Student: How does a small helical binder hold a surface where greasy side chains lie among charged ones and exposed backbone? The target is a glycosyl transferase family 28 C-terminal domain-containing protein from the Vibrio harveyi group.

Target: MKILVTVGTTRFDALVNAAKALNSEEVFIQHANPKLENEIRNGVVFADNIQDYYQQADLIICHAGAGTIYHLLELGKKLIVVPNFERIDKHQSDLAKYVEKQGYGLVAWDIAQLSALVEQSKNFVPREYQPVKFNKFDEILSFLSQKNKPK

Starting binder: GPSPESLKIQQEIKEILKQTLEKIIAQNPGESPQTFGYLIEDALKDFVYAMEDEEPDAEEKLDNLLRFLKNRMSEEEFEAVKKELKEKLAKQ

Predicted structure:
Amino acid sequence: MKILVTVGTTRFDALVNAAKALNSEEVFIQHANPKLENEIRNGVVFADNIQDYYQQADLIICHAGAGTIYHLLELGKKLIVVPNFERIDKHQSDLAKYVEKQGYGLVAWDIAQLSALVEQSKNFVPREYQPVKFNKFDEILSFLSQKNKPK
Amino acid sequence: GPSPESLKIQQEIKEILKQTLEKIIAQNPGESPQTFGYLIEDALKDFVYAMEDEEPDAEEKLDNLLRFLKNRMSEEEFEAVKKELKEKLAKQ
Repeated sequence: MKILVTVGTTRFDALVNAAKALNSEEVFIQHANPKLENEIRNGVVFADNIQDYYQQADLIICHAGAGTIYHLLELGKKLIVVPNFERIDKHQSDLAKYVEKQGYGLVAWDIAQLSALVEQSKNFVPREYQPVKFNKFDEILSFLSQKNKPK
Repeated sequence: GPSPESLKIQQEIKEILKQTLEKIIAQNPGESPQTFGYLIEDALKDFVYAMEDEEPDAEEKLDNLLRFLKNRMSEEEFEAVKKELKEKLAKQ
């Protein structure tokens, strides 16, 4: 099984270390840690071509970023979402709960579960995700047009 | 919270980003706006939130965002946008 592990733009070394232990699988790791650039043979700090890796992967293990999750769900990819509890974010936590509850993907609420979830994923049939009919780019522009909240 | 001057600078930075992203889509008609929006969303929001909260790592977050812009515009335009954003961020 070809597995992509992607942490986005912020380091998530606990996930990277757990991914390195997946010895029975073909794993590629996008890890966001410049200190690991020459230490992970099948990995990269940052991939401009990340969409090529999405296309080839049978399973994607990803951080709980909304952009990443919704993109992968629209592509119909099989997911294990791994929240980073060291950086507690209610928005990411709620999204991971939604993904799990709907049956769109699996969630590793404990990094130690990752290997078992990879095995579970082989027989997991995700519910089909129906994309929301909206333009993501327009959403980004609207976000940039929001006024800063006074504190 | 941020001073009135910092809020003005933050709004100027967000306007520059908005105009830059619009220009990128206009100049790269083969690239899907939907896909590009997904690609940049996490880096963009990480930067904007760090800037609005005046966090010391805001410039690092800006560098992460700029990686998505570099190959989607001319080198001259990229360096001009990068310089303007970093100068304004430093004045915050």

Tutor: It has to cover the greasy parts while finding partners for the polar groups it buries. All structures and outcomes here are computed predictions, and real binding may differ.

Student: Take the binder's Q34→R. This glutamine on helix 2 rests against target K136 and hydrogen-bonds to its backbone.

Tutor: The mutant ranks better and becomes the incumbent, our basis for comparison. Arginine forms a salt bridge with target E74 and hydrogen-bonds to the backbone of V132 and F134. Its long reach and several donors probably let it tie these sites together.

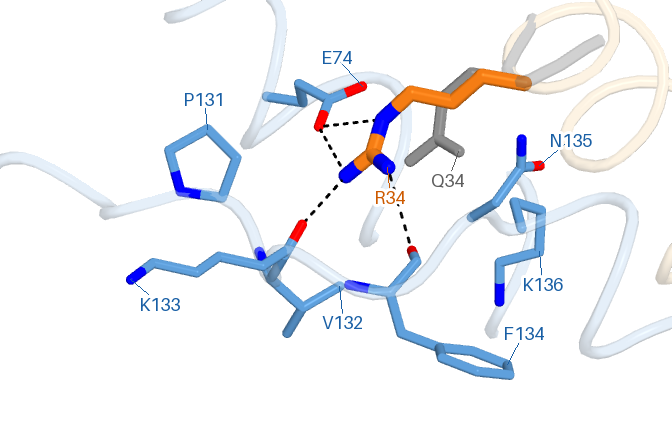
Q34→R near target E74, V132, F134 and K136, with the old side chain gray, the new one orange and target residues blue. Each close-up shows one of several predicted models, with close polar atoms joined by dashes; the discussion ignores those that don't recur across predictions.

Student: What about G37→A, further along that helix? Glycine only grazes target K136 and I140.

Tutor: Predicted binding is improved, so the alanine stays. Its methyl sits against target K136 and F137, plausibly filling a small gap, and alanine also suits a helix better than glycine does.

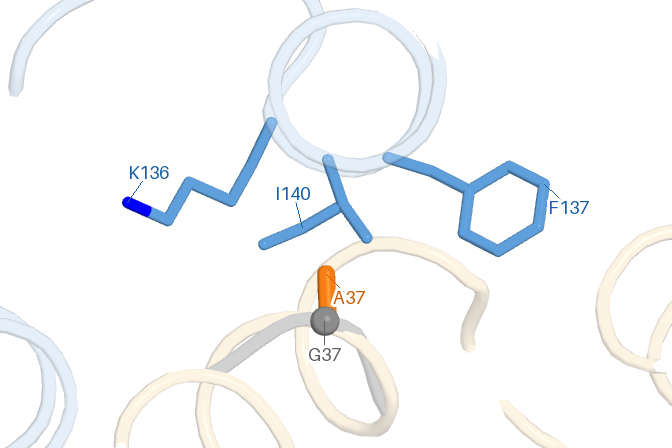
G37→A beside target K136, F137 and I140.

Student: L44 on helix 2 nestles against target I140 and L144. What does L44→F do?

Tutor: It is expected to reduce affinity sharply. No reliable complex emerges, so I can only infer that a rigid ring is too bulky for the space leucine fills.

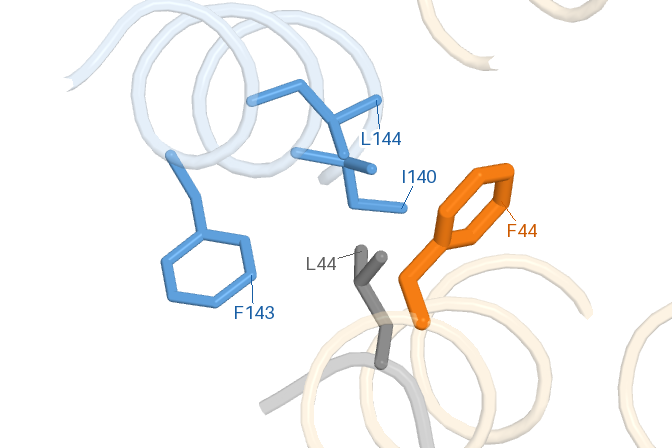
L44→F beside target I140, F143 and L144.

Student: And L7→M/Y38→R/V48→K? L7 on helix 1 touches target N148. On helix 2, V48 touches target F143, while Y38 lies against Y70, H71, E74 and K136, hydrogen-bonding to E74.

Tutor: This ranks far worse, and its placement is uncertain. Losing the tyrosine's broad contact or putting charge against target F143 could be costly, but the mutations cannot be judged separately.

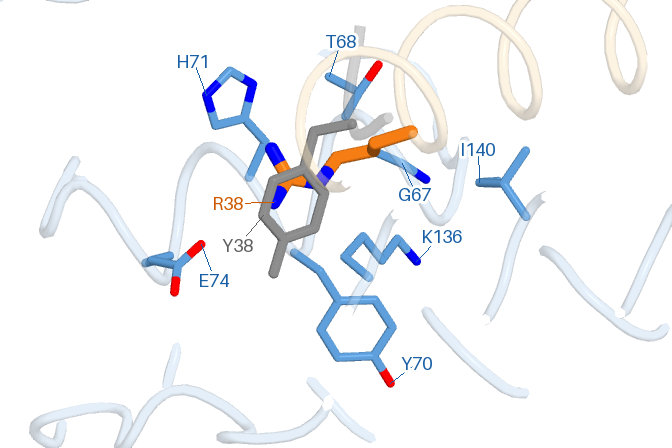
Y38→R laid onto the incumbent's pose, near target Y70, H71, E74 and K136.

Student: Consider R34→L/Y49→M/R67→W. R34 holds target E74 and the nearby backbone, Y49 on helix 2 meets target F143, and R67 on helix 3 leans on target F46.

Tutor: The mutant is predicted to bind far more weakly. L34 just brushes target K136 and M49 finds no lasting partner, although W67 covers target F46, A47 and D48. The lost polar network is a plausible cause, but it is not isolated here.

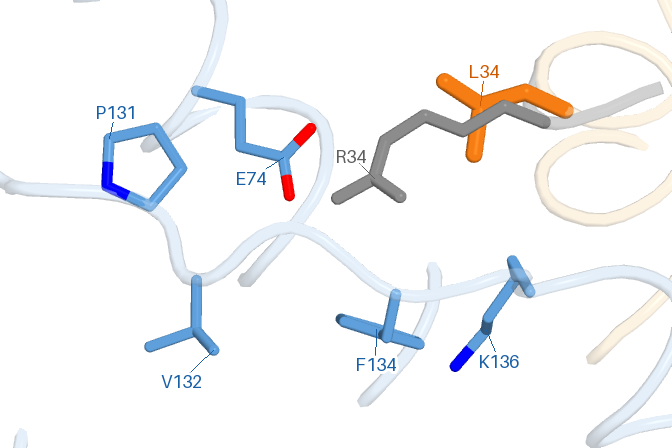
R34→L near target E74, V132, F134 and K136.

Student: How about K14→E/Y38→N/E41→A? K14 on helix 1 touches target L144 and bonds to the Q146 backbone. Y38 has its broad contact, and E41 on helix 2 pairs with target K136 while touching G67 and I140.

Tutor: Together they are predicted to be very harmful, leaving no dependable binding arrangement. Shortening two interface side chains may strip away both packing and charge pairing, though the reversed charge at 14 could also contribute.

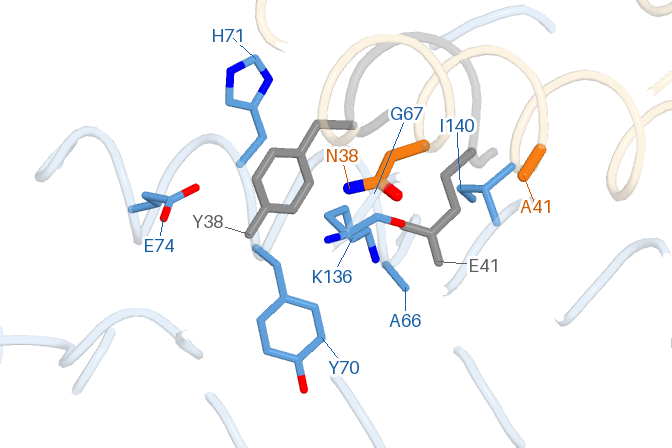
Y38→N/E41→A laid onto the incumbent's pose, near target G67, Y70, H71, E74 and K136.

Student: L21 on helix 1 sits against target F137. What happens with L21→N?

Tutor: Predicted binding is greatly reduced, and the binder cannot be placed with confidence. An amide is probably a poor substitute for hydrocarbon beside a phenyl ring, where it gives up water for little return.

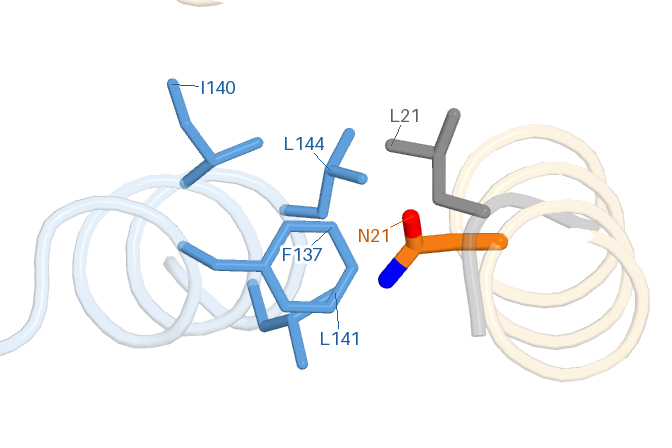
L21→N laid onto the incumbent's pose, near target F137, I140, L141 and L144.

Student: What of A37→W, where the methyl meets target K136 and F137?

Tutor: It ranks far worse, with no trustworthy pose. A gap that accepts a methyl likely has no room for an indole.

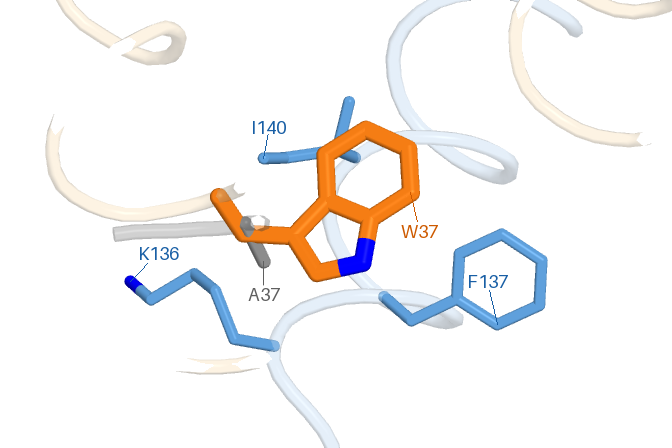
A37→W beside target K136, F137 and I140.

Student: R67→E changes the residue leaning on target F46.

Tutor: That is expected to reduce affinity a great deal. Glutamate leaves F46 and only skims target D48, while binder L39 loses target Q51 and H71. Lost packing and an acid facing an acid may both matter.

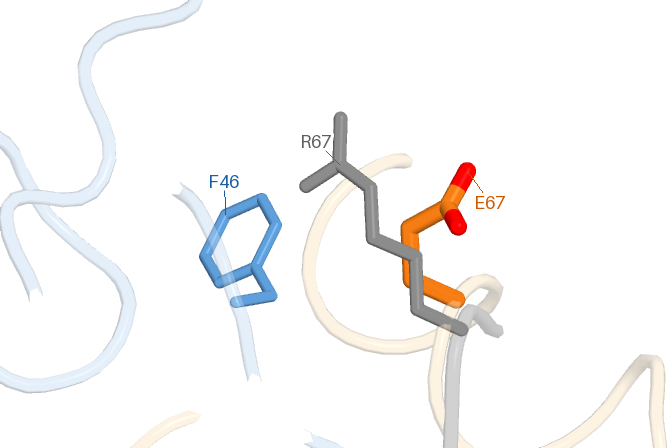
R67→E beside target F46.

Student: And E41→R? The glutamate pairs with target K136 but also lies near the like-charged E139.

Tutor: The mutant is predicted to bind much more weakly. Arginine still touches target G67 and I140, but the salt bridge disappears and none forms with E139. Pairing with the lysine apparently outweighs any repulsion from that acid.

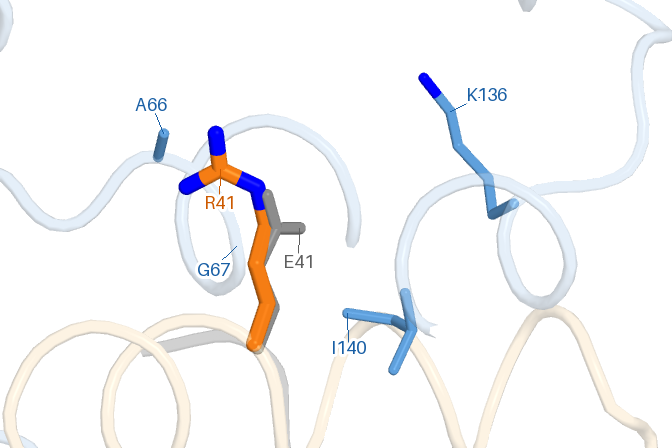
E41→R near target G67, K136 and I140.

Student: Take G30→N/R34→Q/E54→L. Binder G30 and E54 sit in loops without consistent target contact, while R34 bridges to target E74.

Tutor: This ranks worse. The loop positions still stay clear of the target, and Q34 returns to the target's K136 backbone, giving up arginine's network. That fits the earlier comparison at 34, though the loop mutations may contribute.

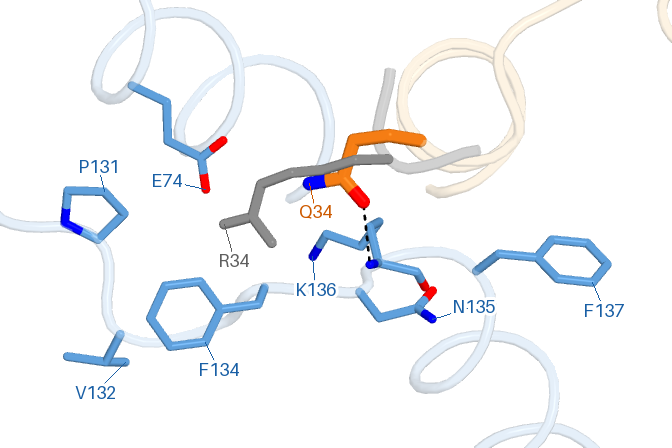
R34→Q near target E74, V132, F134 and K136.

Student: What about R34→E alone, at that same contact with target E74, V132 and F134?

Tutor: It is predicted to be strongly harmful. Glutamate bonds instead to the backbone of target K136 and F137, and binder Y38 and L39 lose contacts. An acid can neither pair with E74 nor donate to backbone carbonyls, which likely explains the preference for arginine.

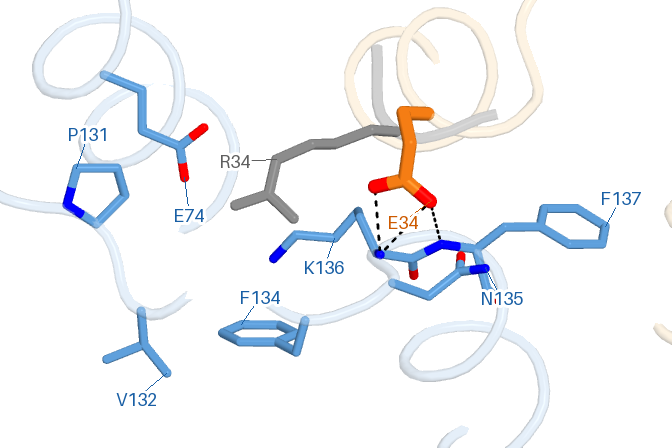
R34→E near target E74, N135, K136 and F137.

Student: And A37→R, replacing the methyl against target K136 and F137?

Tutor: Predicted binding is much reduced. Arginine gains a salt bridge to target E139 and a bond to the K136 backbone, but it sits near that lysine's positive charge, and binder R34 loses its backbone bonds. As with tryptophan, size is a likely problem.

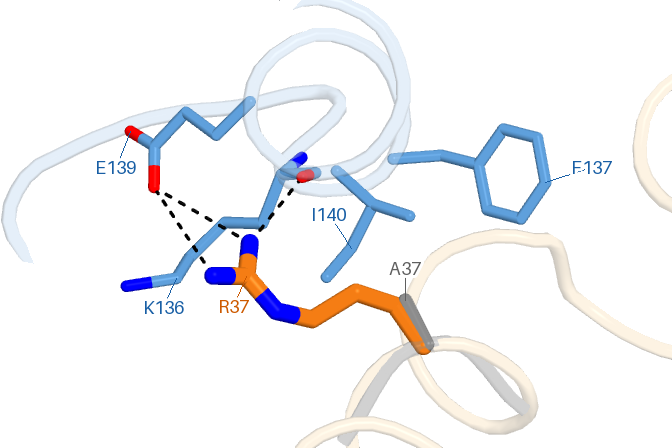
A37→R near target K136, F137, E139 and I140.

Student: K18 on helix 1 lies along target L141 and L144 and hydrogen-bonds to S145. How does K18→L fare?

Tutor: It ranks worse. Leucine keeps both greasy contacts but loses the hydrogen bond. Lysine seems to do two jobs, packing with its stem and bonding with its tip.

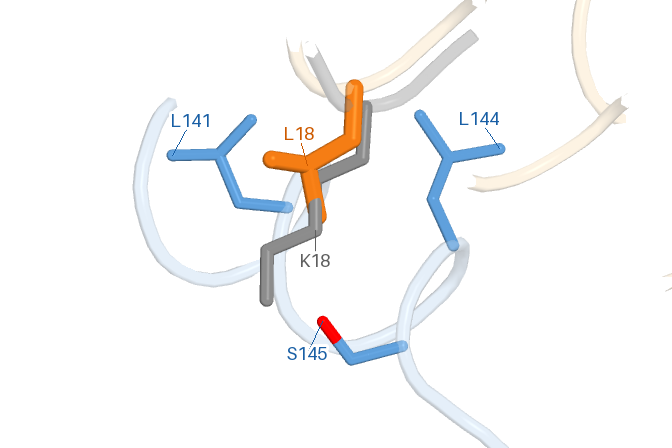
K18→L beside target L141, L144 and S145.

Student: Consider K14→Q/I25→R/F68→M. K14 meets target L144 and the Q146 backbone, I25 on helix 1 touches target F137, and F68 on helix 3 touches target T9 and F46.

Tutor: The combination is expected to enhance affinity and becomes the incumbent. Q14 keeps target L144 and bonds to K149. R25 keeps target F137 and adds a salt bridge to D138, while M68 hardly reaches target T9. Binder V48 and Y49 also pick up the target's tail. The new polar links may help, but no single mutation can take the credit.

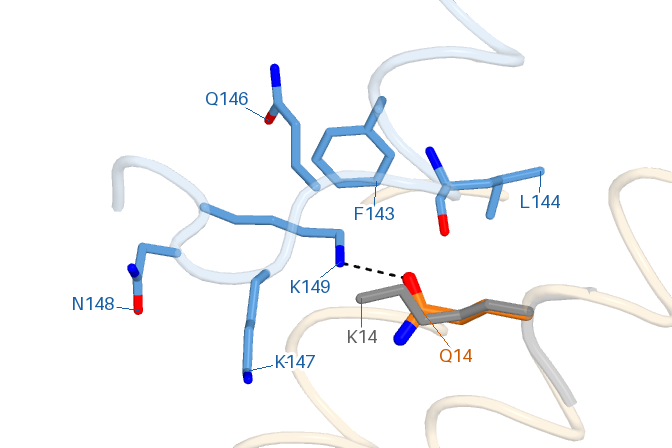
K14→Q near target L144, Q146 and K149.

Student: What does R67→Y do to the contact with target F46?

Tutor: Predicted binding is essentially unchanged, so the incumbent keeps arginine. Tyrosine stays against F46 and hydrogen-bonds to target D48, while binder R25 loses its salt bridge. Either side chain seems able to cover the ring.

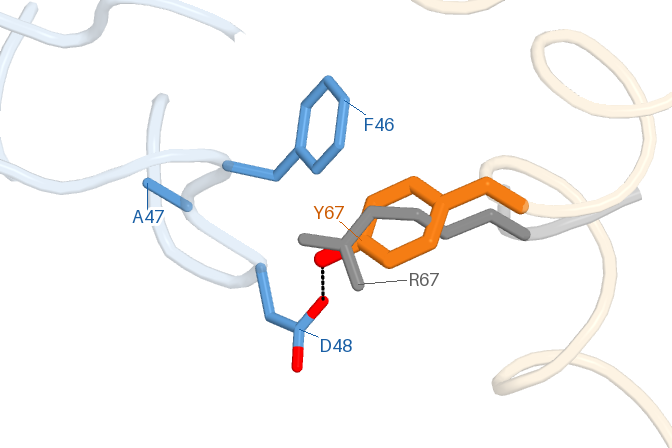
R67→Y beside target F46, A47 and D48.

Student: Which design comes out best overall?

Tutor: The one carrying K14→Q/I25→R/Q34→R/G37→A/F68→M. It ranks far better than the start, and its interface is predicted with confidence.

Final binder: GPSPESLKIQQEIQEILKQTLEKIRAQNPGESPRTFAYLIEDALKDFVYAMEDEEPDAEEKLDNLLRMLKNRMSEEEFEAVKKELKEKLAKQ

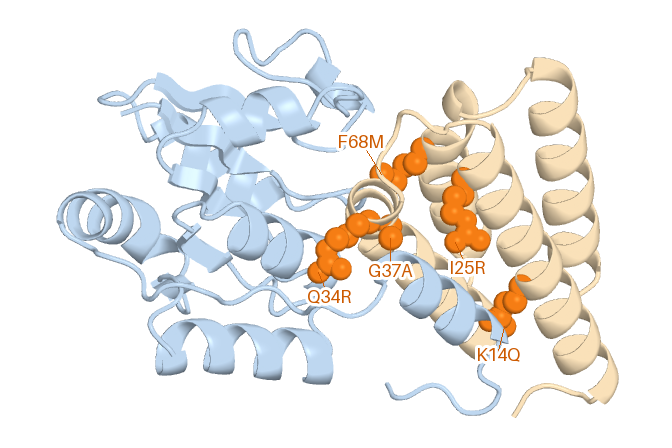
The final complex, with the target pale blue, the binder pale orange and side chains that differ from the start as orange spheres.

Student: So what does this target want from a binder?

Tutor: The predictions favor well-fitted hydrocarbon against the target's F137, I140 and L144: leucine at binder positions 21 and 44, and a small alanine at 37. Around that, they favor arginine at 34 for target E74 and the nearby backbone, glutamate at 41 for target K136, lysine at 18 for target S145, and arginine or tyrosine at 67 against target F46.

Binder Y38 makes broad contact and D42 bonds to target A66, G67 and T68, but neither is tested alone. Q14, R25 and M68 are supported only as a set.

The predictions disfavor bulk at 37 or 44, a polar amide at 21, a purely greasy side chain at 18, and reversed charge at 34, 41 or 67.